Biochemist: The target is a flavin reductase from Actinomycetes, and the sequence may cover one domain of it. The binder is a small helical protein.
Target: MTTESLLPARPTVSDDAFRHAMARLPTGVAVVTAQGPGGPVGCTVNAVMSLSLRPPALLVSLAAASRTLEQILDSGSFAVSVLSWDARHLARQFATGTAAQRFDGVSWQPQHGVPVLTAASVAAVCDVSDTAHMFDHTLVAGTVTWTRADERTPTVLYGNGQYEVGR
Starting binder: SSGEDGDDDDEEERQLLRRMASNLLGFAGMIEAEMEERGDHGNPNAQAAVRFLQDHAQENLREAEAV

Here is the predicted structure of the unmutated complex.
Amino acid sequence: MTTESLLPARPTVSDDAFRHAMARLPTGVAVVTAQGPGGPVGCTVNAVMSLSLRPPALLVSLAAASRTLEQILDSGSFAVSVLSWDARHLARQFATGTAAQRFDGVSWQPQHGVPVLTAASVAAVCDVSDTAHMFDHTLVAGTVTWTRADERTPTVLYGNGQYEVGR
Amino acid sequence: SSGEDGDDDDEEERQLLRRMASNLLGFAGMIEAEMEERGDHGNPNAQAAVRFLQDHAQENLREAEAV
Repeated sequence: MTTESLLPARPTVSDDAFRHAMARLPTGVAVVTAQGPGGPVGCTVNAVMSLSLRPPALLVSLAAASRTLEQILDSGSFAVSVLSWDARHLARQFATGTAAQRFDGVSWQPQHGVPVLTAASVAAVCDVSDTAHMFDHTLVAGTVTWTRADERTPTVLYGNGQYEVGR
Repeated sequence: SSGEDGDDDDEEERQLLRRMASNLLGFAGMIEAEMEERGDHGNPNAQAAVRFLQDHAQENLREAEAV
């Protein structure tokens, strides 16, 4: 694995925007999405971390066999949508089922060509900067090119497997 | 005095960088525990992932000191 590489396709977000989003990013439940040739793909993740402030960067972990991971690597970009409490049912929906079943009844908008769920209380779009394979997962680092954070209460997963209100 | 708002922002940034480092080190520790649970202490990819996380955590700590 090489050291982190920043490829400037789009400007990164401001320090202030990133700091505000990270203050609202729980150690909780998010959906990682990408644009595939046949439409959006996505899967639930439980590990989204702030990697770097300058450049602003996030880290996600995806199963190595994931179609979402395949499309992230093919397209070079991904989005993270931290689920609001009212949308917590999407955690299971994006953990199971086919790609079509995962997006059934789900509202999303493209940002920089990447699907972002409208149910996200915190969202970010990233350009892939590095990867690291570990066991049956791949860590994906991405520089943040777009963020949104709102006042909706996020969903957090505790170590006992229970979803809770994140605030 | 001048830059008064900057001092409060500097402390907030220091605390953010320290929290980011703590979280990365925590995740590295979880990977190490997984290696132990699997009996796979020599897994080179997992060791590289741990080193990657530790290196970024240390950079965040160095940056916090420089704020």
What does the site look like?

Structural biologist: Keep one caveat in mind: the structures and the changes in binding are all computed by a model, and none has been measured. The site is mostly strands and loops. Target residues M49, L51, L53, M134 and L139 give it a greasy surface, F135 adds an aromatic ring, and R54 brings positive charge. The binder lays two helices across it. On helix 1, L17, M20, L24, F27 and I31 supply hydrophobic contacts, while E13 forms a salt bridge with the target's R19 and R54. On helix 2, F52 and H56 meet L51, N60 hydrogen-bonds to L51's backbone, and E63 pairs with R54.

Biochemist: Start with helix 2. A49 touches the target's M134 and F52 touches L51. What do A49Q and F52V do together?

Structural biologist: A large predicted loss, so the starting design stays the best design so far. The model can't place this variant reliably, which leaves no new contacts to read. One plausible reason is that Q49 brings a polar side chain to greasy M134 while V52 gives up an aromatic ring. The two swaps can't be separated.

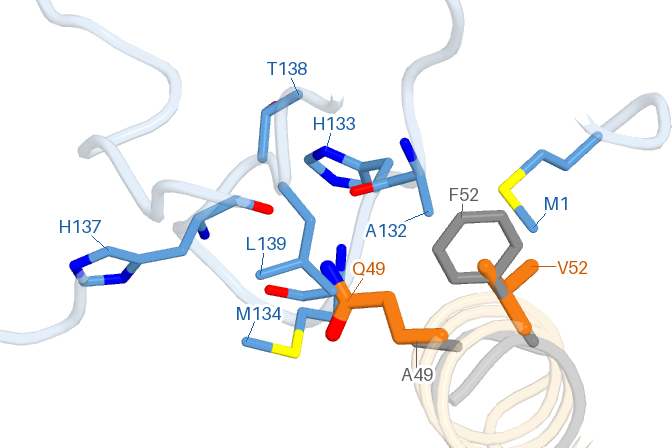
Close-up of A49Q and F52V laid onto the earlier design's pose, with the old side chains gray, the new ones orange and target residues including A132, M134 and L139 blue. The close-ups each come from a single predicted structure, whose polar contacts are dashed; only those that persist from model to model count as bonds in the text.

Biochemist: Next, H41L, N45D and N60F. H41 is in the loop without a steady target contact, N45 sits against the target's H133, and N60 holds L51's backbone through its side chain.

Structural biologist: Predicted affinity falls steeply, and the variant is set aside. Its pose is too uncertain to show what replaces the old contacts. F60 cannot make the side-chain hydrogen bond that N60 made, which may contribute, but H41L and N45D changed at the same time.

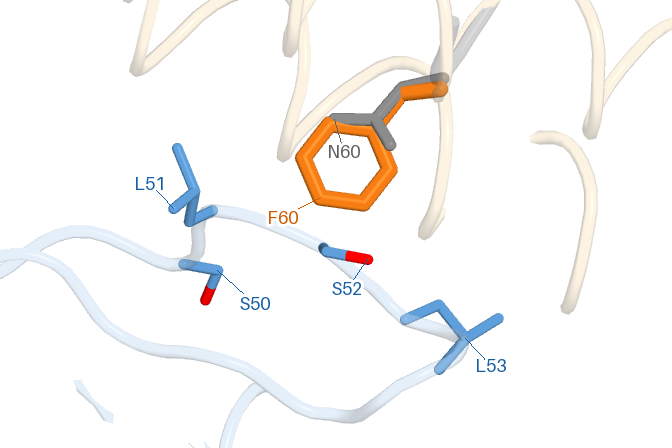
Close-up of N60F laid onto the earlier design's pose, with target residues S50, L51, S52 and L53.

Biochemist: Now helix 1: N23E and F27L. N23 only grazes the target's M49, whereas F27 lies against M49, M134 and L139.

Structural biologist: This variant outperforms the starting design in silico, a plain gain, and becomes the best design so far. L27 keeps M49 and L139 but gives up M134. E23 remains at the margin, near P26 and M49. Elsewhere, L24 loses M49, while F52 gains D130 and L53 gains L139. Perhaps the smaller L27 lets helix 2 settle closer, though the pair was never split.

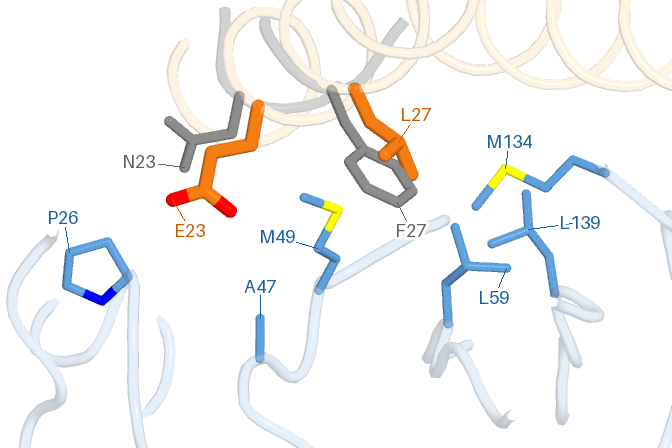
Close-up of F27L and N23E, with target residues P26, A47, M49, L59, M134 and L139.

Biochemist: Building on that, take E13I and L17F. E13 now bridges to R54 and touches L53, and L17 also rests on L53.

Structural biologist: A large predicted loss; E13 and L17 stay. No dependable pose comes back. I13 has no charge to offer R54, so losing that salt bridge is a reasonable suspect, but the bulkier F17 could matter as well.

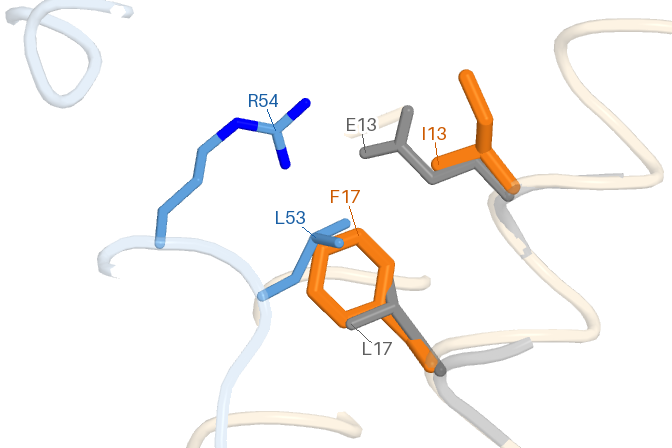
Close-up of E13I and L17F laid onto the earlier design's pose, with target residues L53 and R54.

Biochemist: What about E23P, H56Q and N60L? That touches the marginal E23, the L51 contact of H56, and N60's hydrogen bond to L51's backbone.

Structural biologist: It falls far behind the best design so far in the predictions and is not kept. The modelled placement is unreliable. Proline is a known helix breaker, and position 23 is within helix 1, so E23P may disturb the fold itself. L60 also lacks the polar group of N60, and nothing here apportions the blame.

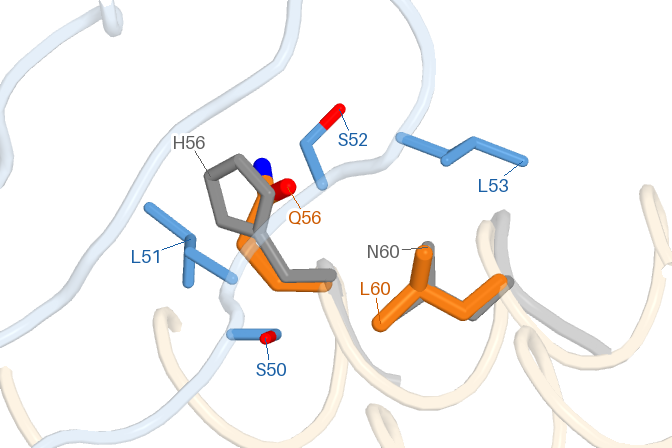
Close-up of N60L and H56Q laid onto the earlier design's pose, with target residues S50, L51, S52 and L53.

Biochemist: Then L16R with E34G. The binder's L16 leans on the target's R19, and E34 lies along F135.

Structural biologist: Predicted affinity drops sharply, so both original residues remain. The pose can't be trusted, but R16 would put positive charge where L16 had met an arginine, and repulsion is a likely part of the cost. G34 also removes a whole side chain from F135.

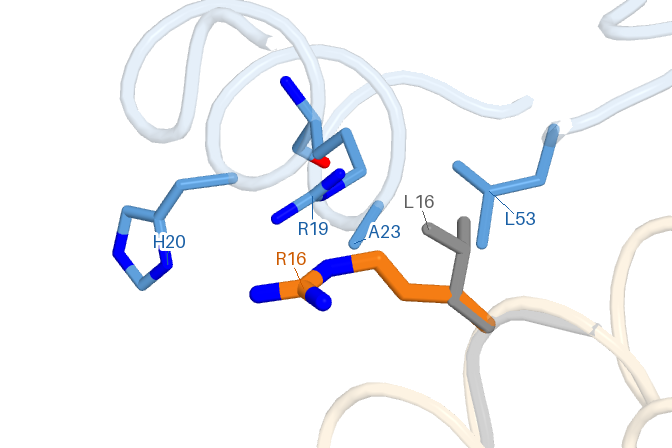
Close-up of L16R laid onto the earlier design's pose, with target residues R19, H20, A23 and L53.

Biochemist: Consider R19N and H56R. The binder's own R19 has no steady target contact, and H56 meets L51.

Structural biologist: Another large predicted loss, and the best design so far is unchanged. This time the pose is readable: N19 still makes no steady contact, and R56 still touches L51. The contacts therefore don't explain the drop.

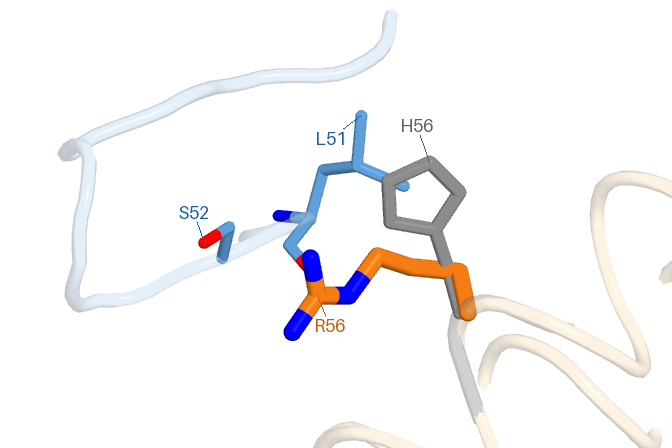
Close-up of H56R with the old binder laid onto the new pose, with target residues L51 and S52.

Biochemist: Back to helix 1 with L17A and E34K, at the L53 and F135 contacts.

Structural biologist: It underperforms badly in silico, and neither swap is carried forward. The model settles on no clear arrangement. A17 is much smaller than L17 and would cover less of greasy L53, which may be part of the reason. E34K reverses a charge at the same time, so its share is unknown.

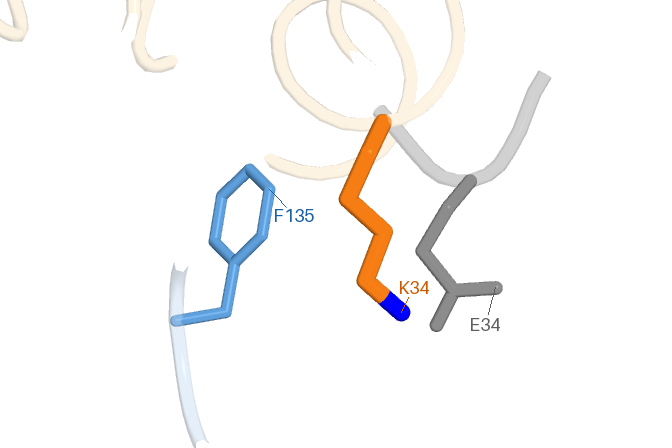
Close-up of E34K, with target residue F135.

Biochemist: E23Q, N45K and H56Q come together next. The old residues graze P26 and M49, touch H133, and touch L51.

Structural biologist: A steep predicted loss, despite a readable pose; the earlier residues stay. Q23 still brushes M49, K45 still meets H133, and Q56 still meets L51. What disappears is F52's contact with D130, gained earlier. That fits a small shift in helix 2, but it seems a thin explanation for so large a fall.

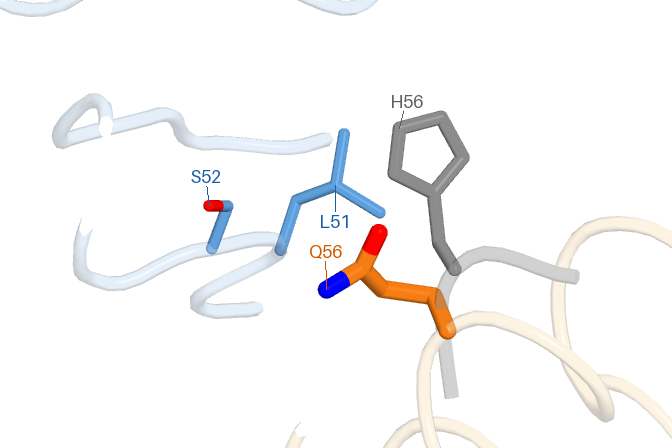
Close-up of H56Q, with target residues L51 and S52.

Biochemist: Now M20E and H56Y. M20 spans the target's S50, S52 and L53, and H56 is at L51.

Structural biologist: Predicted affinity falls by a large margin, and the variant goes no further. The model is unsure where the binder sits. E20 puts a negative charge in place of a hydrophobic side chain beside L53, a probable penalty, though H56Y may add its own.

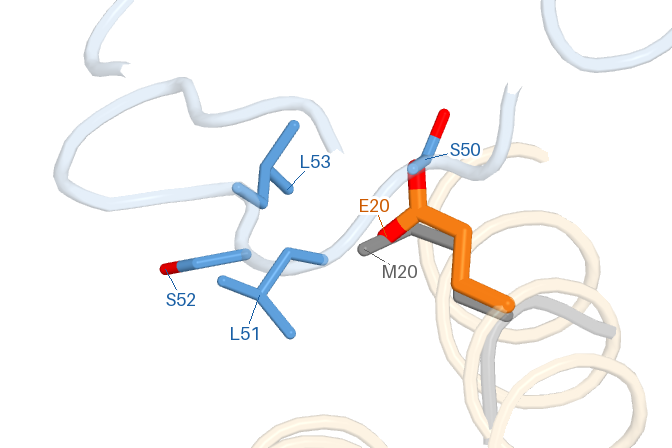
Close-up of M20E laid onto the earlier design's pose, with target residues S50, L51, S52 and L53.

Biochemist: Try E23W, I31L and L53K. I31 touches M134, and the binder's L53 touches L139.

Structural biologist: A large predicted loss, leaving the best design so far in place. No solid pose emerges. The clearest chemical mismatch is K53, a charged side chain where a leucine had met the target's greasy L139. E23W and I31L are not cleared by that, since all three changed together.

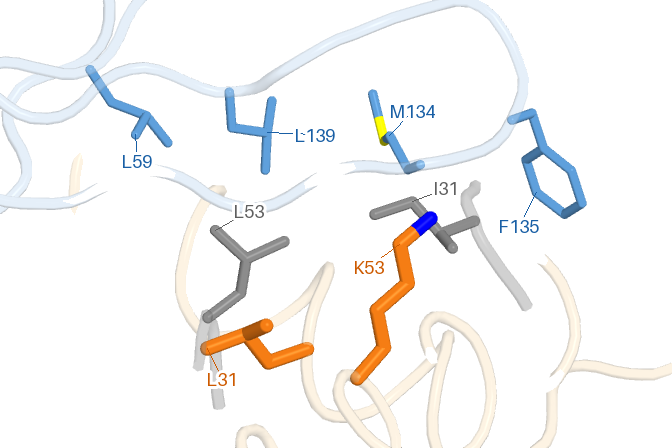
Close-up of L53K and I31L laid onto the earlier design's pose, with target residues L59, M134, F135 and L139.

Biochemist: A subtler pair: E23S and L24I. L24 sits on the target's L51.

Structural biologist: It too ranks far below the best design so far in the predictions, and it is dropped. The binding pose is not resolved with any confidence. I24 is as greasy as L24 but branches differently, so shape may matter here. S23 also removes a charge, and the two effects can't be told apart.

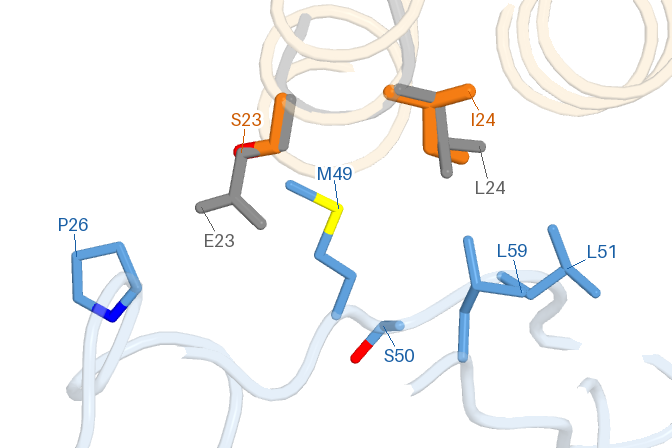
Close-up of L24I and E23S laid onto the earlier design's pose, with target residues P26, M49, S50, L51 and L59.

Biochemist: Next come M35Q, R38N and F52L. M35 and R38 both lie against F135, and F52 reaches L51 and D130.

Structural biologist: A heavy predicted loss, so all three originals are retained. The new contacts can't be read from so doubtful a pose. Q35 is more polar than M35, N38 is shorter than R38, and L52 has no ring, so the coverage of F135 and L51 may both suffer.

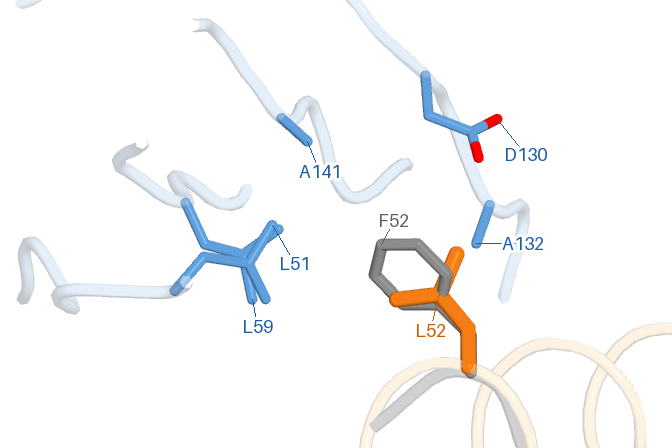
Close-up of F52L laid onto the earlier design's pose, with target residues L51, L59, D130, A132 and A141.

Biochemist: What of L24W, N45H and A49L? Those positions meet L51, meet H133, and lightly touch a patch that includes A132, M134 and L139.

Structural biologist: Predicted affinity again falls far, and nothing is carried forward. The model offers no firm placement. W24 and L49 are both larger than the residues they replace, so crowding is a fair guess, with N45H as a further unknown.

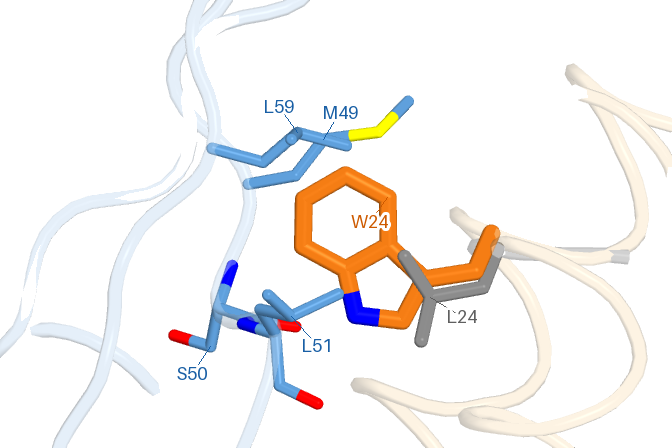
Close-up of L24W laid onto the earlier design's pose, with target residues M49, S50, L51 and L59.

Biochemist: F52L returns, this time with L16Y, where L16 contacts the target's R19.

Structural biologist: The result is a large predicted loss, and L16 and F52 stay. The pose is once more undependable. Since F52L removes the ring facing L51 and D130, it remains a suspect, but it has a partner here too.

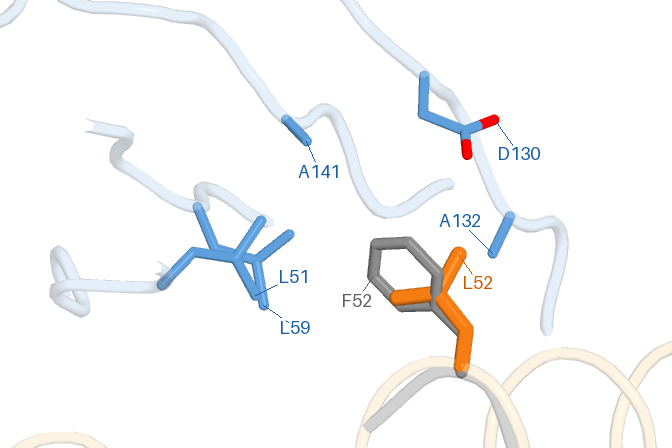
Close-up of F52L laid onto the earlier design's pose, with target residues L51, L59, D130, A132 and A141.

Biochemist: And E23W with E63M? E63 holds a salt bridge to R54.

Structural biologist: Far worse in silico, so both glutamates are kept. The model can't fix the binder's position. M63 has no charge for R54, and losing that attraction probably hurts; the bulky W23 may do harm as well.

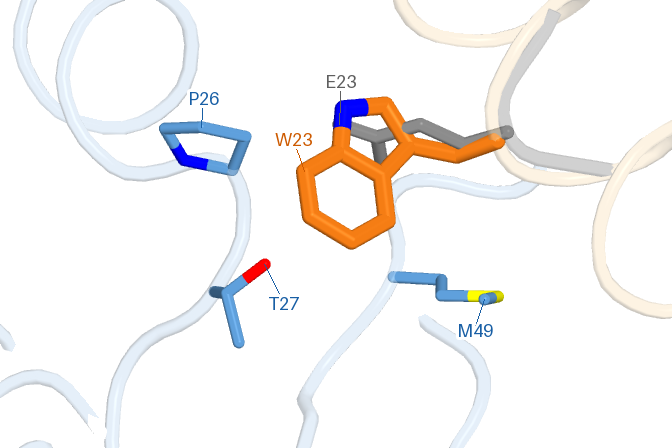
Close-up of E23W laid onto the earlier design's pose, with target residues P26, T27 and M49.

Biochemist: Now H41P, A48S and E59K. None of the three original residues has a steady target contact.

Structural biologist: A plain predicted gain, and this variant becomes the best design so far. P41 and S48 still make no steady contact. K59 now hydrogen-bonds to S52 and to the backbone of R54, and N43 touches F135 again. The new polar contacts offer a likely reason, but P41 and S48 could also contribute through the binder's own fold.

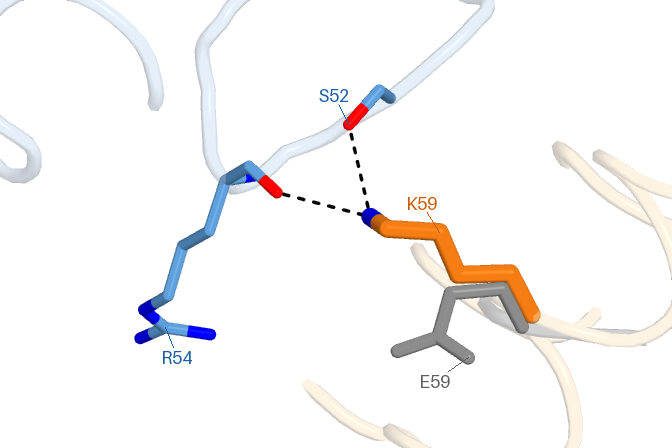
Close-up of E59K, with target residues S52 and R54.

Biochemist: Which design finishes as the best overall?

Structural biologist: That last one, carrying N23E, F27L, H41P, A48S and E59K. It has a large predicted gain over the starting design, and its modelled interface is confident.
Final binder: SSGEDGDDDDEEERQLLRRMASELLGLAGMIEAEMEERGDPGNPNAQSAVRFLQDHAQKNLREAEAV

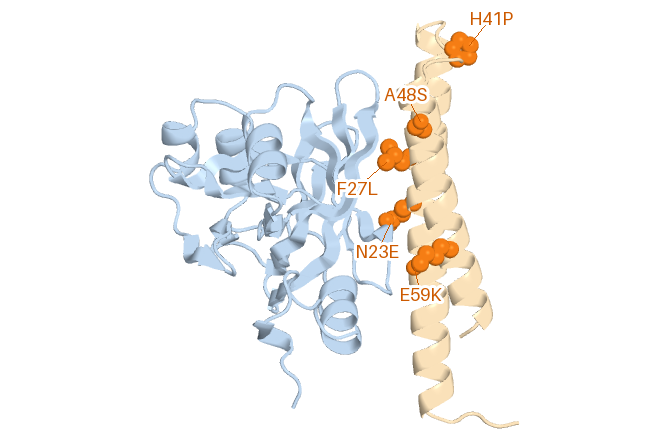
The whole final complex, with the target pale blue, the binder pale orange and the side chains that differ from the start shown as orange spheres.

Biochemist: So what does this target want from a binder?

Structural biologist: The predictions favor a hydrophobic stripe on helix 1: L17 on L53, M20 across S50, S52 and L53, L24 on L51, L27 on M49 and L139, and I31 on M134. Size and shape seem to count, as larger and smaller replacements at L17 and reshaped ones at L24 all came with losses. On helix 2, they favor an aromatic F52 against L51, D130 and A132, a greasy L53 on L139, and a small residue at 49.

Around that core, polar groups need specific partners. Acids at E13 and E63 suit R54, N60 suits L51's backbone, and K59 suits S52 and R54's backbone. E34, M35, R38, N43 and A46 surround F135.

Avoid charge at positions 20 and 53, positive charge at 16 near the target's R19, and proline within helix 1. Be wary of replacing N45 or H56: every variant that did so lost, even when the contact survived, so keeping a contact does not guarantee a good prediction. Because swaps always came in groups, these are leanings rather than proven rules for single residues.